Interviewer: What is the target?

Designer: It is the quinol monooxygenase YgiN from Hyphomicrobiales, possibly just one domain of it. The binder is a nanobody.

Interviewer: These are the two chains, each numbered sequentially rather than by an antibody scheme.

Target: MSDQITPITFALIVRIPAEGVADFRAYEDAVLALLPEFNGRLERRLRNSDGTMEVHIVSFASEAAFQSYRNDPRRTAQAWLLERSSAKLELLPMMDV

Starting nanobody: QVQLQESGGGLVQPGGSLRLSCAASGSTVGIVILGWYRQAPGKQRELVAAIITTGSTGYADSVKGRFTISRDNAKNTVYLQMNSLKPEDTAVYYCTAIHSSERKLYWGQGTQVTVSS

The two are predicted to dock like this:
């Protein structure tokens, strides 16, 4: 196991139909509640003026931490909210420049 | 902080019904999701049902049509009506709350439900 500390950063781009905004926000609240257990950090959470788009900047201490968060059963159990919201998500790896 | 207190568990025969209650207290204004998980012996905790502040509900496939989650906003209480109970529903049932601004998942102490002939 490497002890290299290379934080990994993602931009999450979310597009949400207007009718799904409440379900998506509940989904995000549920999954963000778990983030600290995995040494994840929500750096920014941005929302456009009508609330149908969000951009999140999130970071993790390692790839392993990110995968543990992504696969945690408590997080995956919230998929019903994401499905009801009809939100479209893109998760993009990013680096500081 | 949020405190969760469950009640209503017990022993029931297959085909019977139980109603679980969970009262939330403390920082309840920020609660956005209330729900129930269960854990059977030797198994991982699984989500049973959840309800959000705007009224949307979700259910595990194994309980759809038999269980109903509801809430009383004035009492900050969530209920789980469990009908047509089966032996495989035997588990400890945990009330859960997700608080948005604290970004925290809270758990109750659990209440035992046993379905046995």

Where is the site?

Designer: It is mostly helical, taking in target residues from A22 to P36 and from P73 to R84, plus L42 on a strand. All structures and outcomes here are model predictions, and experiments might show something different.

Interviewer: Each step is compared with the best design so far, the reference. What happens with V32T/T57I, in the nanobody's CDR1 and CDR2?

Designer: Predicted binding is improved, and the pair becomes the reference. V32 rests against the target's D29, and the similarly shaped threonine adds a hydroxyl that hydrogen-bonds to it. The binder's S100 also goes from touching D29 to hydrogen-bonding with it. T57 grazes the target's W80 and R84, and I57 only W80. The new bonds are a plausible cause, but neither swap is tested alone.

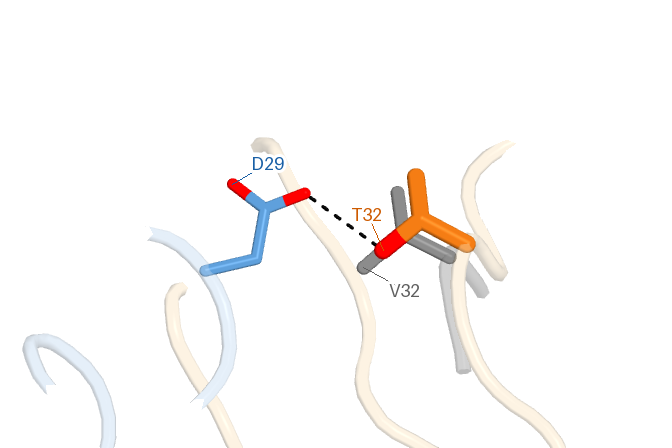
V32T beside D29, with the old side chain gray, the new one orange and the target blue. In every panel, a dashed line is a polar contact in that particular model; only those that persist from model to model count as bonds in the text.

Interviewer: What about G58S, in CDR2?

Designer: It ranks far lower. G58 only brushes the target's W80. Serine makes fuller contact with that ring, but the binder's A50 loses its own contact there. I infer that even a small side chain at 58 disturbs how CDR2 sits against the tryptophan.

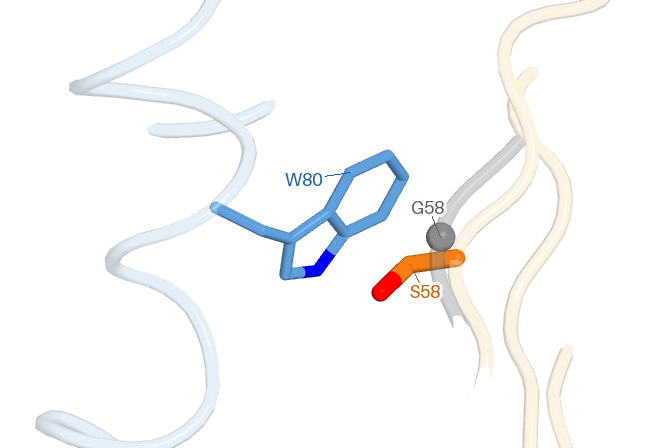
G58S shown with the target's W80.

Interviewer: And I33W, in CDR1?

Designer: That comes out behind in the prediction. I33 lies against the target's A26, whereas tryptophan reaches to Q78, touching it and forming a hydrogen bond. The new bond apparently does not make up for losing a compact hydrophobic fit over the alanine.

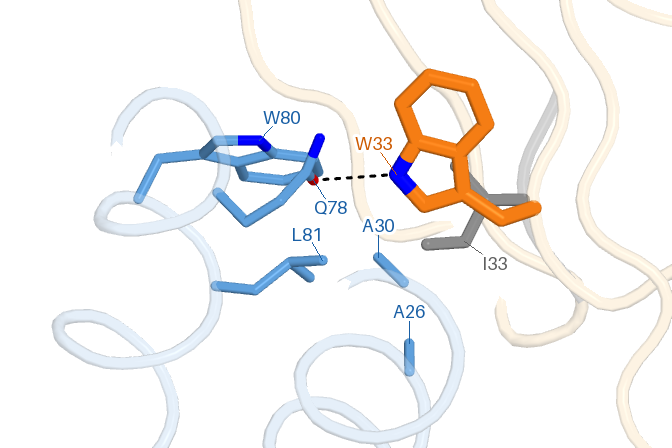
I33W among the target's A26, A30, Q78, W80 and L81.

Interviewer: How does K104W fare, in CDR3?

Designer: Computed binding goes down sharply. K104 makes only a glancing contact with the target's A33, yet with tryptophan the nanobody can no longer be placed reliably. So faint a contact does not explain the drop, though a bulky ring might alter the loop's shape.

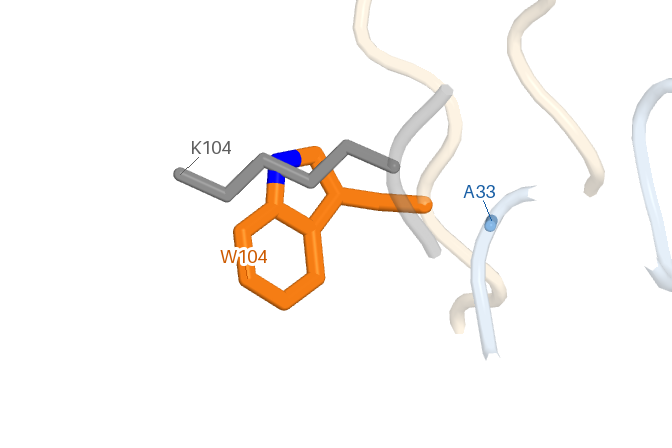
K104W next to the target's A33.

Interviewer: What does I98N/S100D do in the same loop?

Designer: It is predicted to be very harmful. In the reference, I98 sits against the target's D29 and A30, and S100 hydrogen-bonds to D29. The variant has no dependable binding position. Asparagine gives up a hydrophobic surface, and aspartate would bring a negative charge near another, but this step cannot separate those effects.

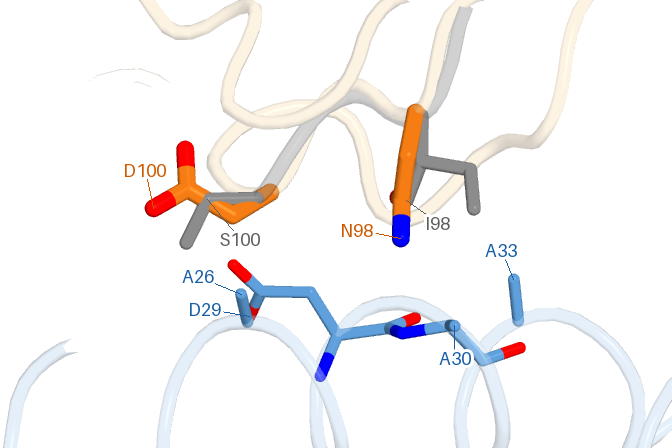
I98N/S100D laid onto the earlier design's pose, with the target's A26, D29, A30 and A33.

Interviewer: Back in CDR2, what about S56E?

Designer: Predicted binding is greatly reduced. S56 hydrogen-bonds to the target's D23 and R84, its small hydroxyl suiting both an acid and a base. With glutamate, the arrangement of the complex becomes uncertain. It might pair with the arginine in principle, but it is longer and could repel the aspartate.

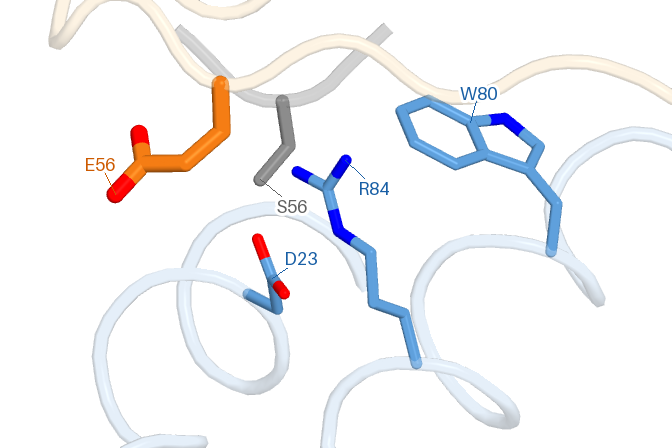
S56E with the target's D23, W80 and R84.

Interviewer: What is the result of G58L?

Designer: It falls far behind in the prediction. Glycine just skims the target's W80, and leucine leaves no trustworthy model of the complex. Since a small polar residue and a larger hydrophobic one both fare badly, the position probably needs glycine's lack of bulk or its backbone freedom.

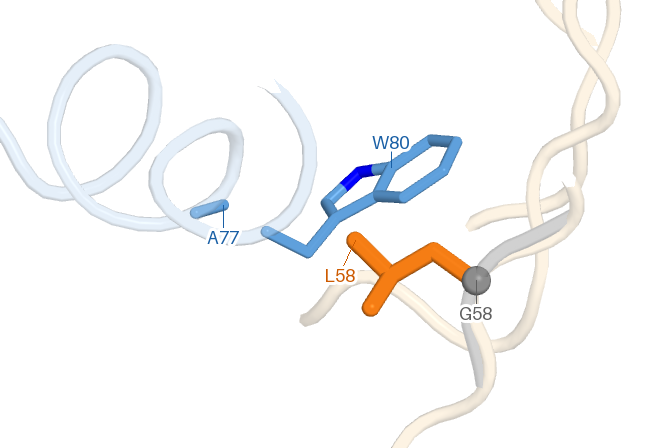
G58L laid onto the earlier design's pose, near the target's A77 and W80.

Interviewer: And S56N?

Designer: This ranks much lower. Serine's bonds to the target's D23 and R84 give way to a complex too uncertain to read. Asparagine is neutral and can both donate and accept hydrogen bonds, so charge alone cannot explain the trouble at 56. Serine's short reach seems to matter.

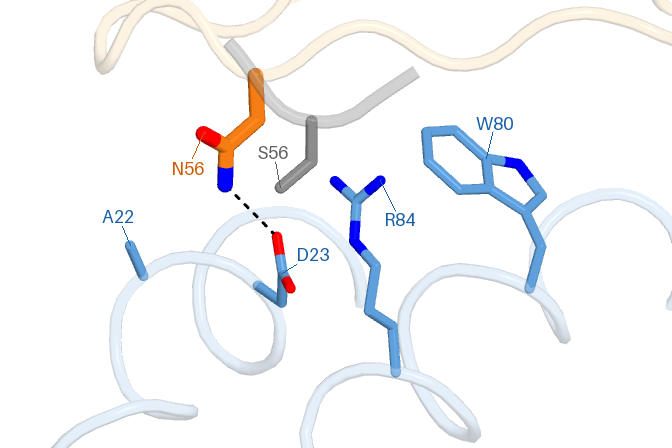
S56N alongside the target's A22, D23, W80 and R84.

Interviewer: How about T54W/G58M, both in CDR2?

Designer: Computed binding drops steeply. T54 normally leans on the target's A22 while G58 lies lightly by W80, and with both enlarged the prediction finds no convincing fit. The other swaps at 58 make methionine a suspect, so this says little about tryptophan at 54 by itself.

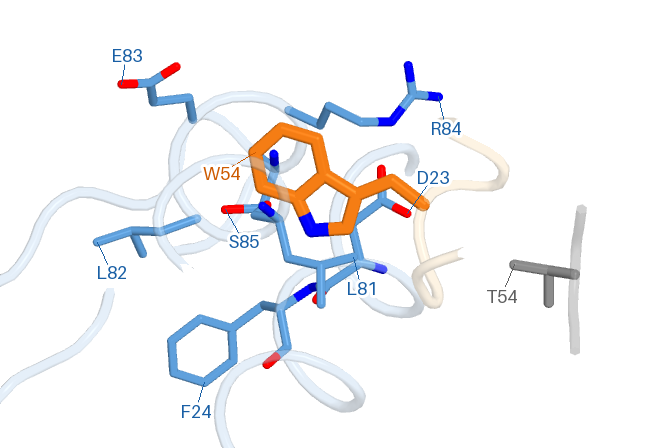
T54W laid onto the earlier design's pose, with target residues including D23, F24, L81 and R84.

Interviewer: What happens with I52T, also in CDR2?

Designer: The swap is predicted to be helpful, and it joins V32T/T57I in the reference. I52 presses against the target's A26 and L81, while the smaller threonine only grazes those and W80. Meanwhile the binder's T32 gains close contact with D29. Trimming the side chain may let the loops settle better, although the lighter contacts at 52 do not themselves explain the gain.

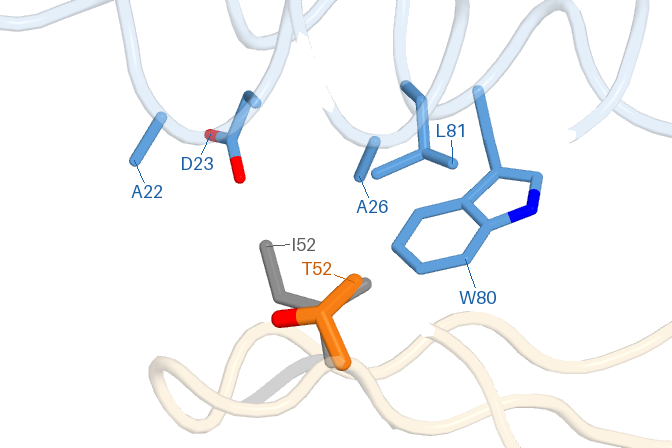
I52T surrounded by the target's A22, D23, A26, W80 and L81.

Interviewer: And L105M, in CDR3?

Designer: Predicted binding is essentially unchanged, so the reference keeps leucine. L105 has faint contacts with the target's A33, L34 and R74, and methionine retains only the one with A33. With so loose a fit, one medium-sized hydrophobic side chain seems about as good as another.

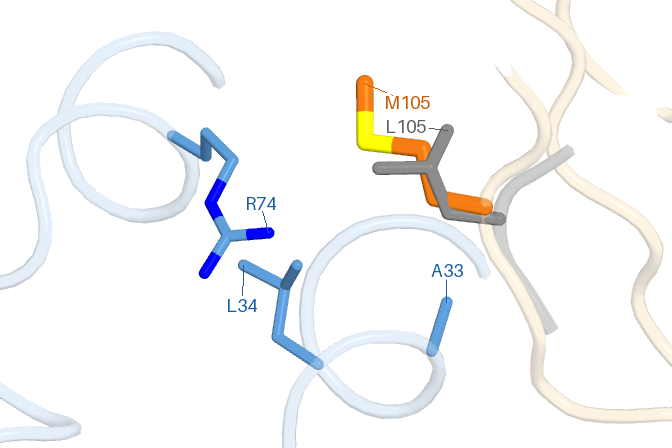
L105M near the target's A33, L34 and R74.

Interviewer: What does I98N do on its own?

Designer: It ranks far below the reference. Isoleucine covers the target's D29 and A30, and with asparagine the nanobody has no well-defined placement. This swap is therefore damaging without S100D, probably because a polar amide is a poor substitute for hydrocarbon against alanine's methyl group. The effect of S100D alone remains unknown.

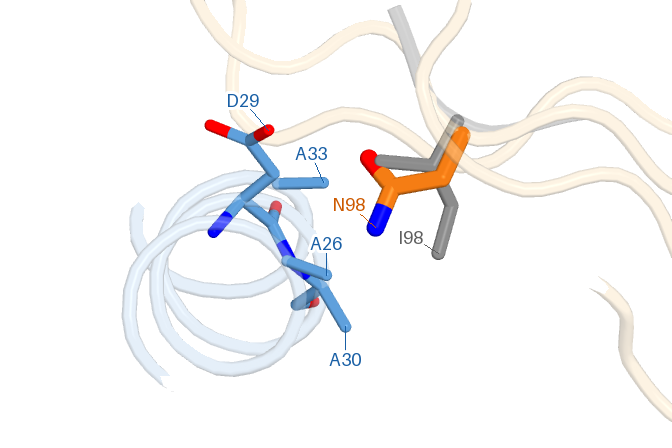
I98N laid onto the earlier design's pose, facing the target's A26, D29, A30 and A33.

Interviewer: How does S56E fare now that position 52 is threonine?

Designer: Again it is predicted to be very harmful. S56 still links the target's D23 and R84 in this reference, and glutamate again leaves the binding position in doubt. A smaller residue at 52 does not appear to make the longer, charged side chain acceptable.

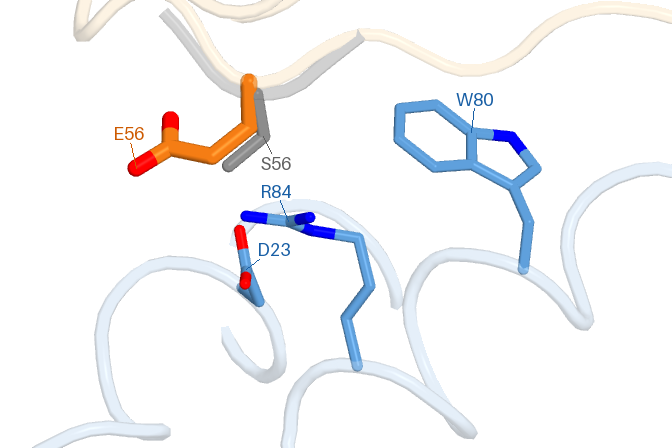
S56E laid onto the earlier design's pose, with the target's D23, W80 and R84.

Interviewer: What about S56N/R103W, spanning CDR2 and CDR3?

Designer: Predicted binding is heavily reduced. The swaps replace the serine bonded to the target's D23 and R84, and an arginine that lies along its L32 and L42. No reliable complex emerges. S56N alone is very costly in the earlier reference, so the loss cannot be pinned on R103W.

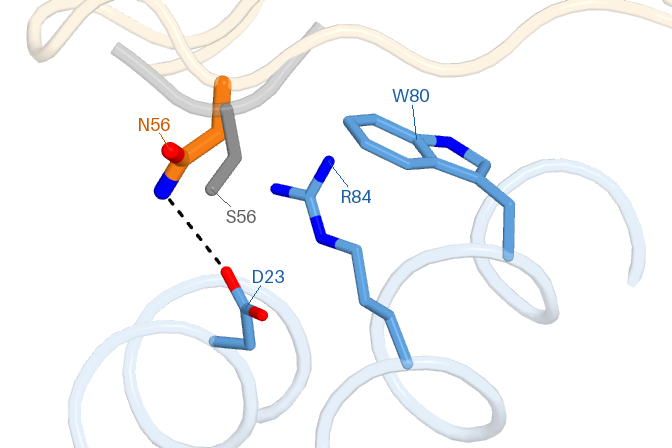
S56N shown against the target's D23, W80 and R84.

Interviewer: And I33W/R103I?

Designer: That pair comes out far behind in the prediction. The reference has I33 on the target's A26 and R103 against L32 and L42, while the variant cannot be positioned with any certainty. I33W alone does milder damage, which hints that losing arginine's long side chain adds to it. However, that comparison involves a different reference, and R103I is never isolated.

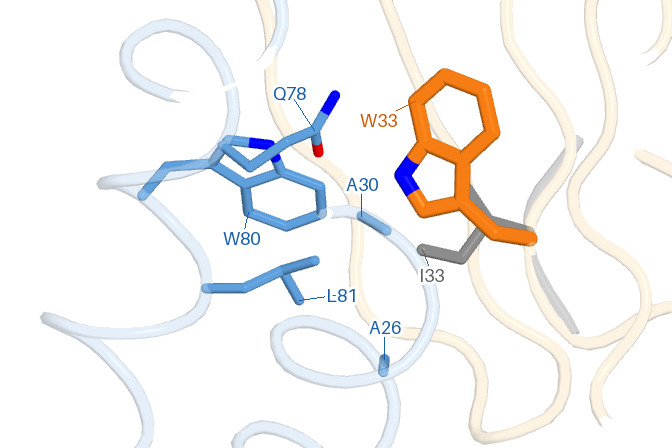
I33W laid onto the earlier design's pose, with the target's A26, A30, Q78, W80 and L81.

Interviewer: What is the effect of S100A, in CDR3?

Designer: Computed binding goes up, and the swap is kept. In the reference carrying I52T, S100 has no hydrogen bond to the target's D29 and hardly reaches it. Alanine sits snugly against that residue. A hydroxyl without a partner can be costly to shield from water, so a plain methyl group may suit the spot better.

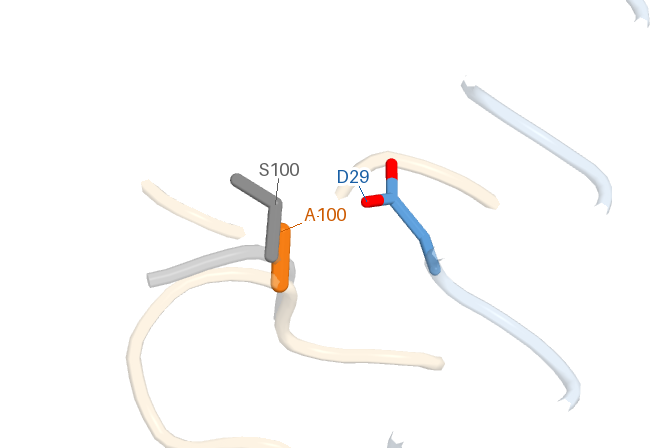
S100A beside the target's D29.

Interviewer: Which design is best overall?

Designer: The one carrying V32T/I52T/T57I/S100A. It ranks far higher than the starting nanobody, and its interface is predicted with confidence.

Final nanobody: QVQLQESGGGLVQPGGSLRLSCAASGSTVGITILGWYRQAPGKQRELVAAITTTGSIGYADSVKGRFTISRDNAKNTVYLQMNSLKPEDTAVYYCTAIHASERKLYWGQGTQVTVSS

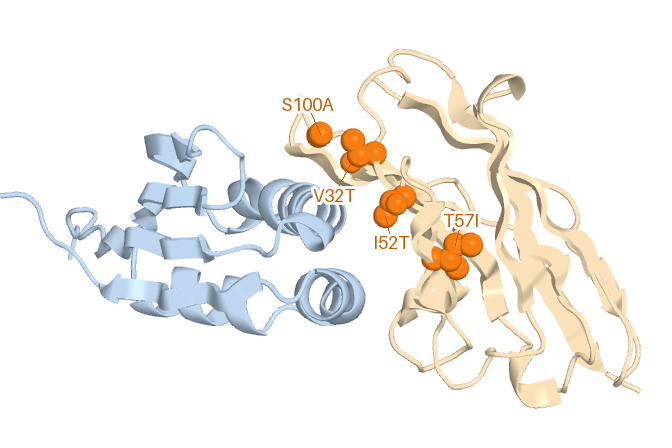
The whole final complex, with the target pale blue, the binder pale orange and side chains that differ from the start as orange spheres.

Interviewer: What does this target want from a binder?

Designer: The predictions favor compact side chains, with hydroxyls where they have partners. The binder's S56 bonds to the target's D23 and R84, and T32 bonds to D29, though its benefit is only seen together with T57I. Threonine is preferred to isoleucine at 52, against the target's A26, and alanine to serine at 100, against D29.

The target's alanines suit branched hydrophobic residues, with the binder's I33 over A26 and I98 over A30 and A33. In CDR3, R103 meets the target's L32 and L105 meets L34, with methionine about equally acceptable at 105. The binder's Y37 bonds to Q78, L47 touches A77 and A50 touches W80, but no swap tests those positions.

The predictions argue against replacing G58, lengthening S56, making I98 polar, or putting tryptophan at 33 or 104. On this site, they favor a close fit of modest side chains over added bulk.